The target is the sulfur carrier protein ThiS from Bacteroidota.

Target sequence: MTIILNNSPKEIAERATLESIVAAELGSKRNGVAVAVNNTVIPKTQHDSYIVQPNDTILIIKATQGG

Starting minibinder sequence: SEEISEEEYEEIEEMFKEVKRNVKKQVKKAKAKAKTAEEVEKIKELVLKLVNAVFDDLMDELGINNPKFRKLVKKKAKKLAKEIIDEFFGQ

Co-folded model of the target and the binder:
């Protein structure tokens, strides 16, 4: 299914969790991260229960360099 | 440690620069797609929330628990978000 990740279209597995998308982008690192879906910030504790929907707009912001 | 060393302070300053670069990149793209005043206001609100959230997570990940320092970082984060908003949507 297609989503918009950081303003670019991306193909992902159906029923992917938000945690799986964030981990794929950043690795499993503790990096100072904030994630919004469709203009709503999703708390980190909810990433593993949020099921990504087709055409969701996801923004990932991180505070780390080169990481 | 409850006290912040000069090296830790410099690391945090570099992280503000990274967040600034990262958020500005995304705001530029979002502004290009925004067509209504409501969409613009949602972007501004999102910038404030995202910048605050990233620094809360950063301080938690680094084990920074000093409430006065956390308050200072959050104030600086809010100022950063407002600078970005003014740069792209200025009055």
């Amino acid at each position: 299914m297609t989503i918009i990740l950081n303003n670019s279209p991306k193909e992902i597995a159906e029923r992917a969790t938000l945690e799986s998308i964030v981990a794929a982008e950043l690795g499993s690192k503790r990096n100072g991260v904030a994630v919004a879906v469709n203009n709503t910030v999703i708390p980190k504790t909810q990433h593993d229960s949020y099921i990504v929907q087709p055409n969701d707009t996801i923004l990932i912001i991180k505070a780390t360099q080169g990481g | 440690s409850e006290e912040i060393s000069e090296e830790e302070y410099e690391e945090i300053e570099e992280m503000f620069k990274e967040v600034k670069r990262n958020v500005k990149k995304q705001v530029k793209k979002a502004k290009a797609k925004a067509k209504t005043a409501e969409e613009v206001e949602k972007i501004k609100e999102l910038v404030l929330k995202l910048v605050n959230a990233v620094f809360d997570d950063l301080m938690d990940e680094l084990g920074i628990n000093n409430p006065k320092f956390r308050k200072l970082v959050k104030k600086k984060a809010k100022k950063l978000a407002k600078e970005i908003i003014d740069e792209f949507f200025g009055q």

Nothing here was measured, and all structures and effects on binding are a model's predictions.

Step 1 changed valine 19 to tryptophan, glutamine 26 to histidine and alanine 30 to glutamine in the binder's first helix. It scored far below the starting design, which remained the parent. Val19 had rested against target Ala63, and Gln26 had hydrogen-bonded to target Asn7. The variant could not be placed reliably, leaving the cause uncertain.

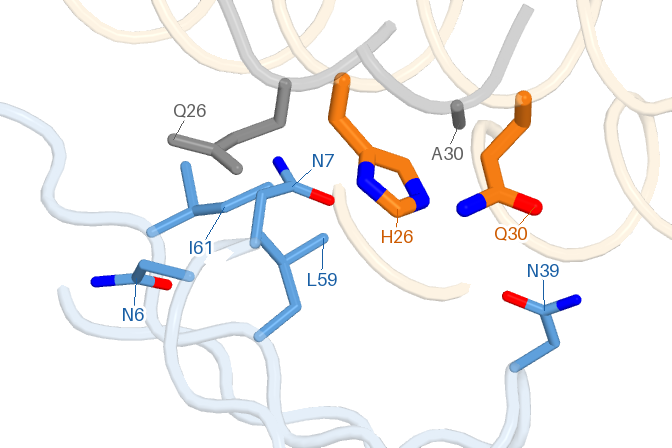
Glutamine 26 to histidine and alanine 30 to glutamine near target Asn7 and Leu59, with old side chains gray, new ones orange and target residues blue. Throughout, dashed lines are the polar contacts of just the one model drawn; a bond that most other predictions lack is treated as absent in the text.

Step 2 combined methionine 15 to tryptophan, valine 19 to glutamine, leucine 46 to phenylalanine and valine 54 to tryptophan. The calculation strongly disfavored it and gave no trustworthy pose. Val54, in the second helix, had nestled against target Gly32, Val33, Ile61 and Lys62, where tryptophan may not fit.

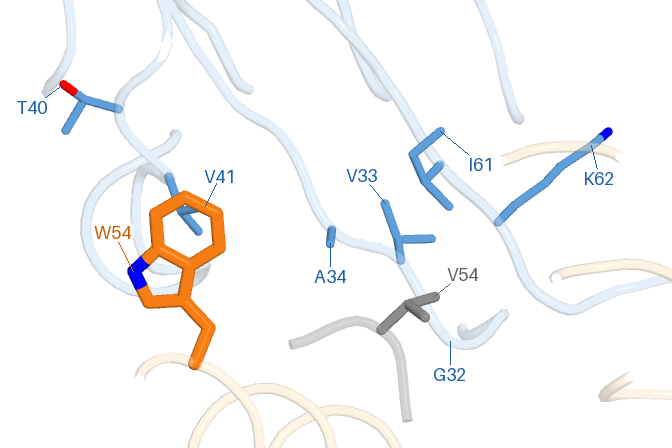
Valine 54 to tryptophan, overlaid on the parent's pose near target Gly32 and Ile61.

In step 3, glutamate 18 to arginine, aspartate 57 to glutamate and leucine 58 to tyrosine lowered predicted affinity. Asp57 had hydrogen-bonded to the target backbone at Gly32 and Val33 and formed a salt bridge with Lys44. Glu57 only grazed them, suggesting that length mattered as well as charge. Arg18 and Tyr58 both lost their predecessors' packing against target Ala63.

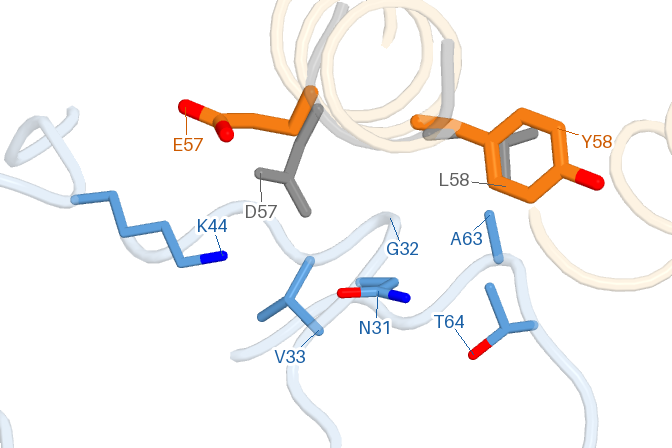
Aspartate 57 to glutamate and leucine 58 to tyrosine beside target Gly32, Val33 and Lys44.

Step 4, methionine 15 to aspartate with glutamate 61 to aspartate, was predicted to stabilize the complex and became the parent. Asp15 settled against target Ala63, which methionine had only brushed. In the second helix, Asp61 kept the salt bridge to target Lys44 while adding contact with Asn31 and a hydrogen bond to the Gly32 backbone. The shorter acid apparently suited this loop.

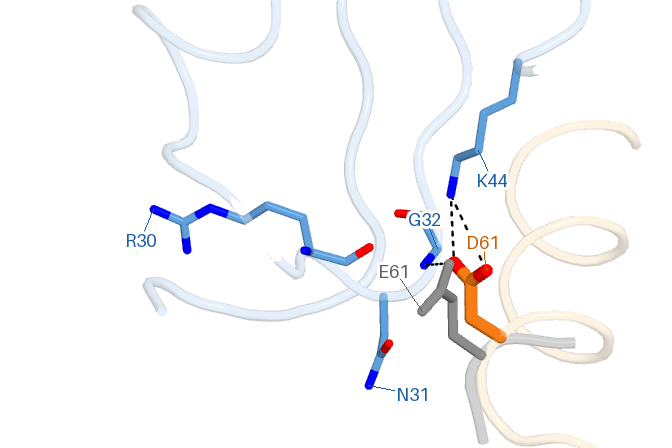
Glutamate 61 to aspartate beside target Asn31, Gly32 and Lys44.

Step 5 introduced glutamate 18 to asparagine, asparagine 22 to glutamine and glutamine 26 to histidine along the first helix. Predicted affinity rose, and all three were carried forward. Asn18 hydrogen-bonded to target Gln65 and the Ala63 backbone. Gln22, one carbon longer than before, reached target Ile61 and bonded to the Lys62 backbone, while His26 preserved the bond to target Asn7. The new backbone bonds plausibly contributed.

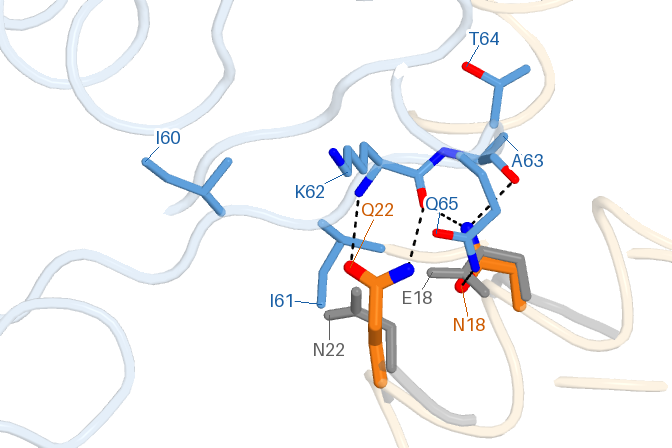
Glutamate 18 to asparagine and asparagine 22 to glutamine along target Ile61, Lys62, Ala63 and Gln65.

Step 6 tried leucine 50 to histidine, phenylalanine 55 to asparagine and leucine 58 to serine, and scored far below the parent. No dependable pose emerged. Leu50, in the second helix, had covered target Ala34, Val41, Leu59 and Ile61, a hydrophobic patch probably ill suited to a polar partner.

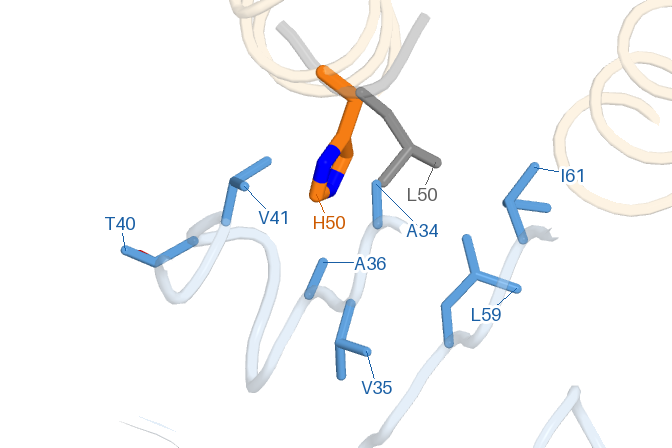
Leucine 50 to histidine, overlaid on the parent's pose near target Ala34, Val41 and Ile61.

With valine 23 to tyrosine, lysine 29 to glutamate, aspartate 57 to leucine and leucine 58 to isoleucine, step 7 was heavily disfavored. Its placement was uncertain, but leucine cannot supply Asp57's polar bonds, and tyrosine may have crowded target Ile61, where Val23 had sat.

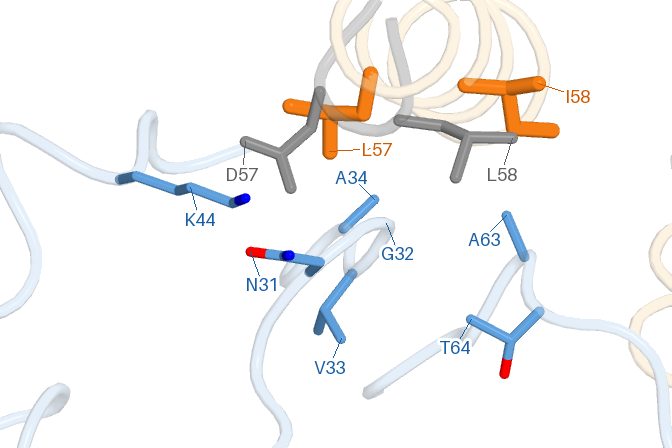
Aspartate 57 to leucine and leucine 58 to isoleucine near target Gly32 and Lys44.

Step 8 changed valine 23 to leucine, leucine 50 to asparagine and valine 54 to phenylalanine. Predicted affinity fell sharply. Leu23 still met target Ile61. Asn50 gained a bond to the target's Asn39 backbone but left most of the hydrophobic patch. Phe54 lost contact with target Gly32 and Val33, and binder Asp57 lost its bonds to them. The new bond seemingly could not repay these losses.

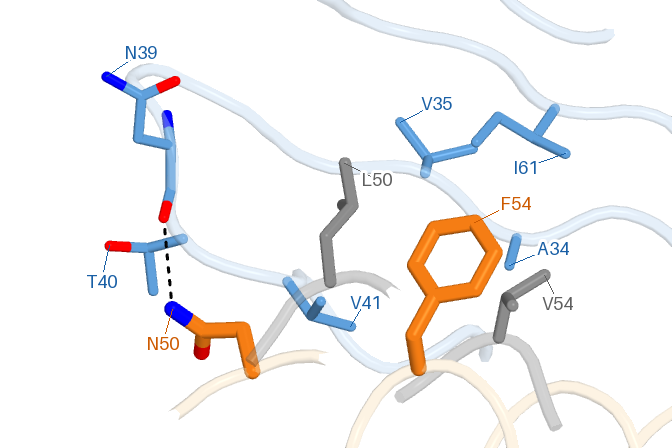
Valine 54 to phenylalanine and leucine 50 to asparagine near target Asn39, Val41 and Ile61, with the parent overlaid on the new pose.

Step 9 made histidine 26 to arginine, leucine 46 to lysine, valine 54 to arginine and aspartate 61 to asparagine. It was predicted to destabilize the complex severely, and no reliable arrangement was found. Burying a long, charged side chain in Val54's largely nonpolar site was one likely problem.

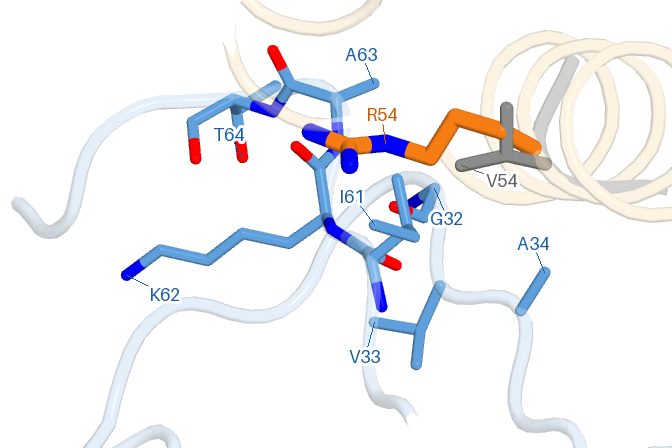
Valine 54 to arginine, overlaid on the parent's pose near target Val33, Ala34 and Ile61.

Step 10 brought aspartate 15 to threonine, lysine 29 to tyrosine, valine 54 to phenylalanine and aspartate 61 to tryptophan, and scored below the parent. Tyr29 and Phe54 kept their positions' partners, so a ring could be accommodated at 54. However, Thr15 had no stable contact, and Trp61 exchanged bonds to target Gly32 and Lys44 for one to the Arg30 backbone. Binder Asp57 also let go of Gly32.

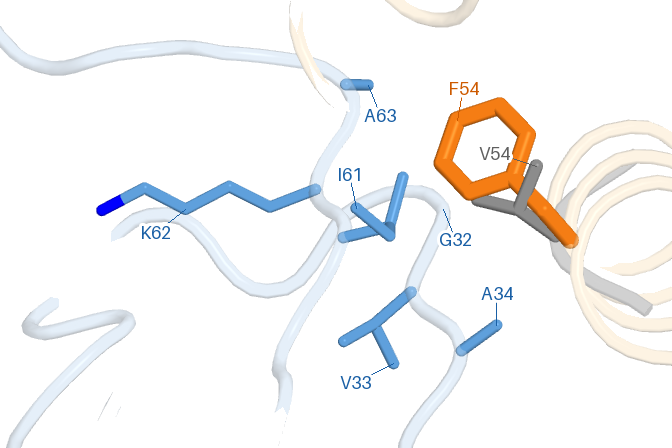
Valine 54 to phenylalanine among target Gly32, Ala34 and Ile61.

In step 11, aspartate 15 to methionine, asparagine 18 to aspartate and leucine 46 to serine cut predicted affinity steeply. Asp18 held target Gln65 but lost the Ala63 backbone bond, perhaps because it lacks asparagine's hydrogen-bond donor. Ser46 still touched target Asn39, while nearby binder Leu50 slipped off target Leu59 and Ile61.

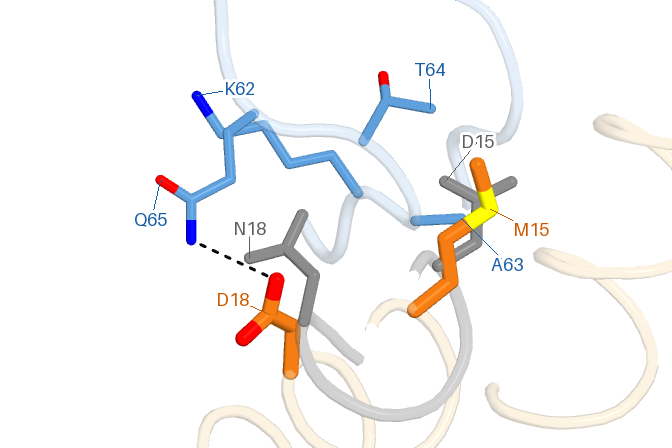
Asparagine 18 to aspartate and aspartate 15 to methionine beside target Ala63 and Gln65.

Step 12 combined arginine 21 to glutamine, leucine 46 to glutamine, lysine 49 to arginine and leucine 62 to valine. The calculation disfavored it. Faint contacts at binder positions 21, 49 and 62 disappeared, Gln46 only skimmed target Asn39, and binder Leu50 again lost target Leu59. Leucine at 46 may help seat Leu50, a helical turn away.

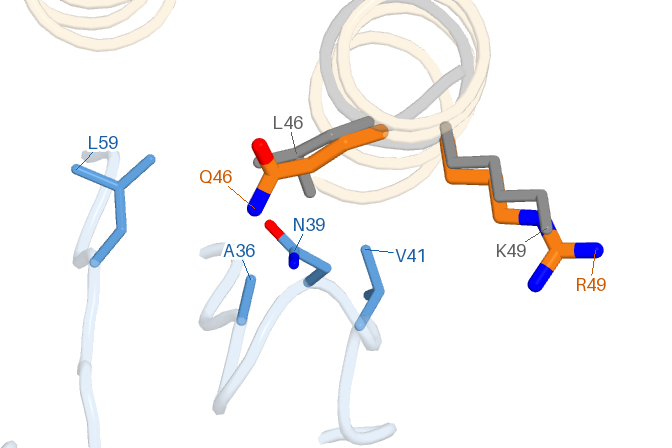
Leucine 46 to glutamine and lysine 49 to arginine near target Asn39 and Val41.

Step 13, valine 54 to alanine with leucine 58 to alanine, scored far below the parent. The original pair had covered the target from Asn31 to Ala34 and from Ile61 to Ala63. The alanines hardly reached either stretch, suggesting that this space needed filling.

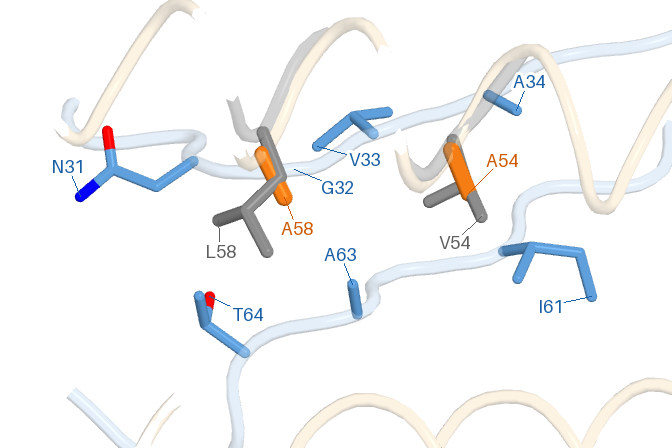
Valine 54 to alanine and leucine 58 to alanine facing target Gly32, Ala34 and Ala63.

Step 14 introduced arginine 21 to threonine, aspartate 57 to valine and aspartate 61 to leucine, and was predicted to destabilize the complex greatly. Val57 still lay against target Gly32 and Val33, but both acids' backbone bonds and salt bridges to target Lys44 were gone. A new bond from binder Asp15 to the target's Gln65 backbone apparently could not compensate.

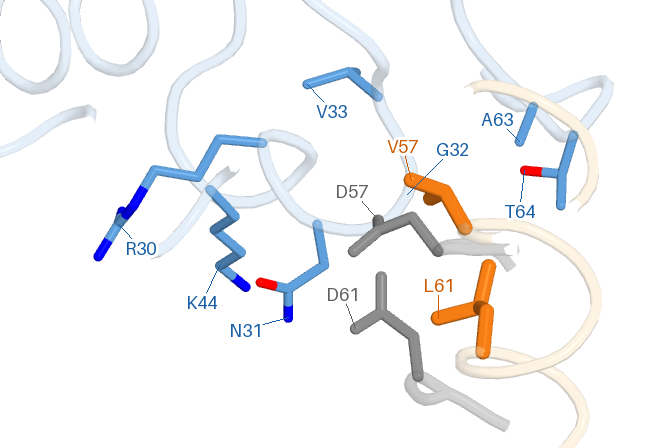
Aspartate 57 to valine and aspartate 61 to leucine near target Gly32, Val33 and Lys44.

Step 15 changed histidine 26 to glutamine, leucine 48 to lysine, aspartate 61 to asparagine and leucine 62 to lysine. Predicted affinity fell. Gln26 retained the bond to target Asn7, and neither lysine made lasting contact. Asn61 stayed against target Asn31 but lost the Gly32 bond and Lys44 salt bridge, a possible source of the decline.

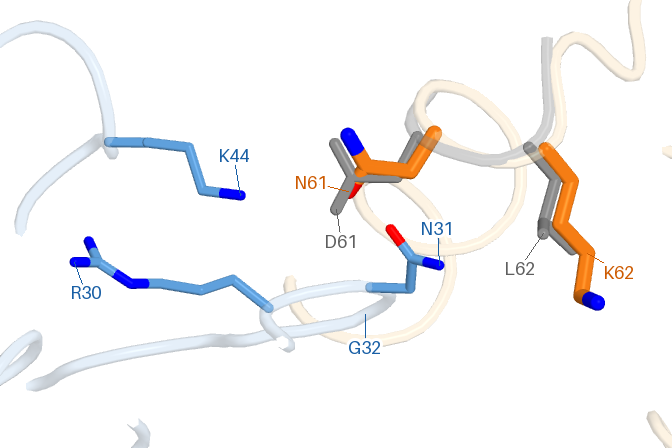
Aspartate 61 to asparagine and leucine 62 to lysine near target Asn31, Gly32 and Lys44.

Step 16 combined glutamate 2 to aspartate, tyrosine 9 to lysine, aspartate 56 to glutamate and aspartate 61 to threonine. It scored above the parent and replaced it. Of these residues, only Thr61 consistently touched the target, keeping the Asn31 contact and Gly32 backbone bond without the salt bridge. Charge at 61 therefore seemed dispensable, although the contacts did not explain the gain.

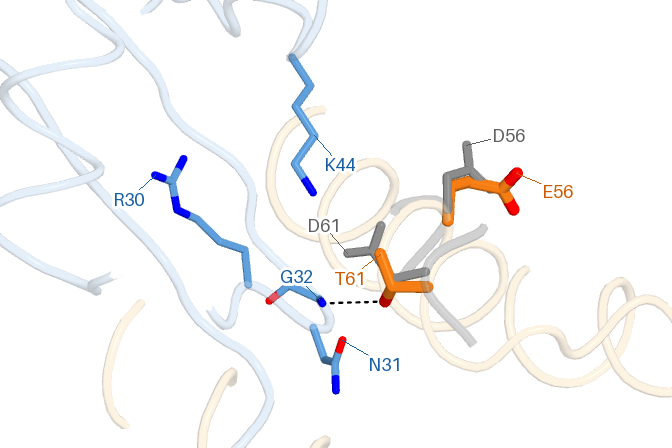
Aspartate 61 to threonine and aspartate 56 to glutamate, with target Asn31, Gly32 and Lys44.

In step 17, leucine 46 to arginine, valine 54 to threonine, aspartate 57 to valine and leucine 58 to valine were strongly disfavored by the calculation. The binder shifted on the target. Thr54, shaped like valine but polar, retained only target Ala34 and Ala63. Val58 kept only Ala63, and Val57 made none of aspartate's polar bonds.

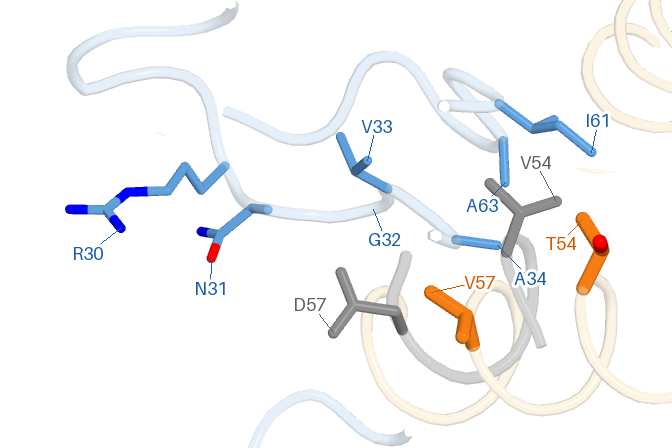
Valine 54 to threonine and aspartate 57 to valine near target Gly32, Ala34 and Ala63.

Step 18 tried lysine 35 to arginine, valine 54 to alanine and leucine 58 to alanine, and predicted affinity dropped steeply. Position 35, in a binder loop, had no persistent target contact before or after. As in step 13, the alanines seemed too small, and this time binder Asn18 and Asp57 also lost their respective backbone bonds to target Ala63 and Gly32.

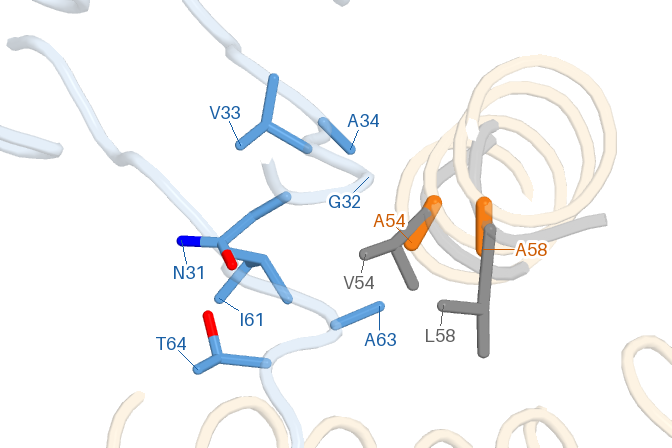
Valine 54 to alanine and leucine 58 to alanine opposite target Gly32, Val33 and Ala63.

Step 19 paired aspartate 15 to tryptophan with glutamine 22 to asparagine and scored far below the parent. Despite its bulk, Trp15 only grazed target Ala63 and Thr64. Asn22 still touched target Ile61 but lost the Lys62 backbone bond, presumably for lack of reach. Binder Thr61 also switched its hydrogen bond from target Gly32 to Asn31.

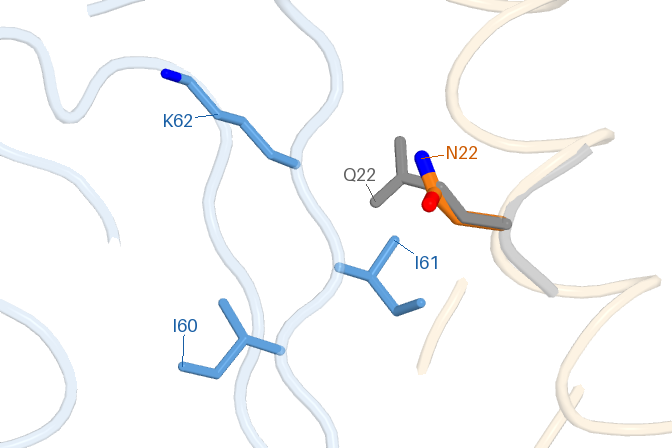
Glutamine 22 to asparagine beside target Ile61 and Lys62.

The best design came from step 16 and carried the mutations of steps 4, 5 and 16. It scored far above the start, with a confidently predicted interface.

Final sequence: SDEISEEEKEEIEEDFKNVKRQVKKHVKKAKAKAKTAEEVEKIKELVLKLVNAVFEDLMDTLGINNPKFRKLVKKKAKKLAKEIIDEFFGQ

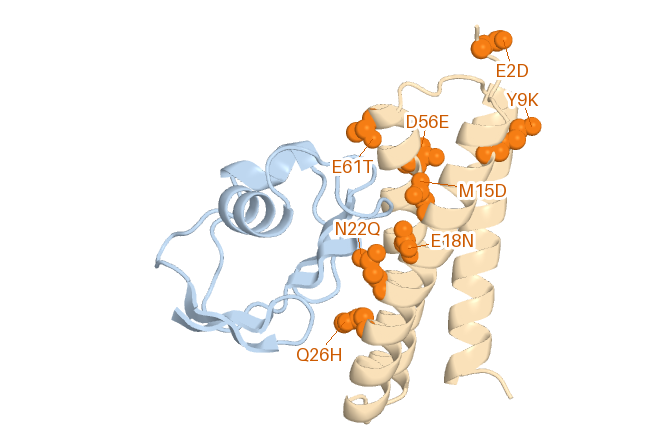
The final complex, with the target pale blue, the binder pale orange and side chains that differ from the start as orange spheres.

Most lessons here are inferences, since the mutations came in groups. The predictions favored a center of medium-sized aliphatic side chains: binder Val19 and Val23 against target Ile61, Leu50 on the hydrophobic patch with Leu46 beside it, and Val54 and Leu58 between target Gly32 and Ala63.

Around that center, they favored polar side chains of the right length to bond with the target backbone: binder Asn18 to Ala63, Gln22 to Lys62, Thr61 or Asp61 to Gly32, and Asp57 to Gly32 and Val33, with its salt bridge to target Lys44. At the edges, the best design placed Asp15 against target Ala63 and Thr64, and His26 and Lys29 against target Asn7.

The predictions disfavored designs that shrank binder positions 54 and 58 together, put polar residues at 46, 50 or 54, replaced Asp57, or added large aromatic side chains to the interface.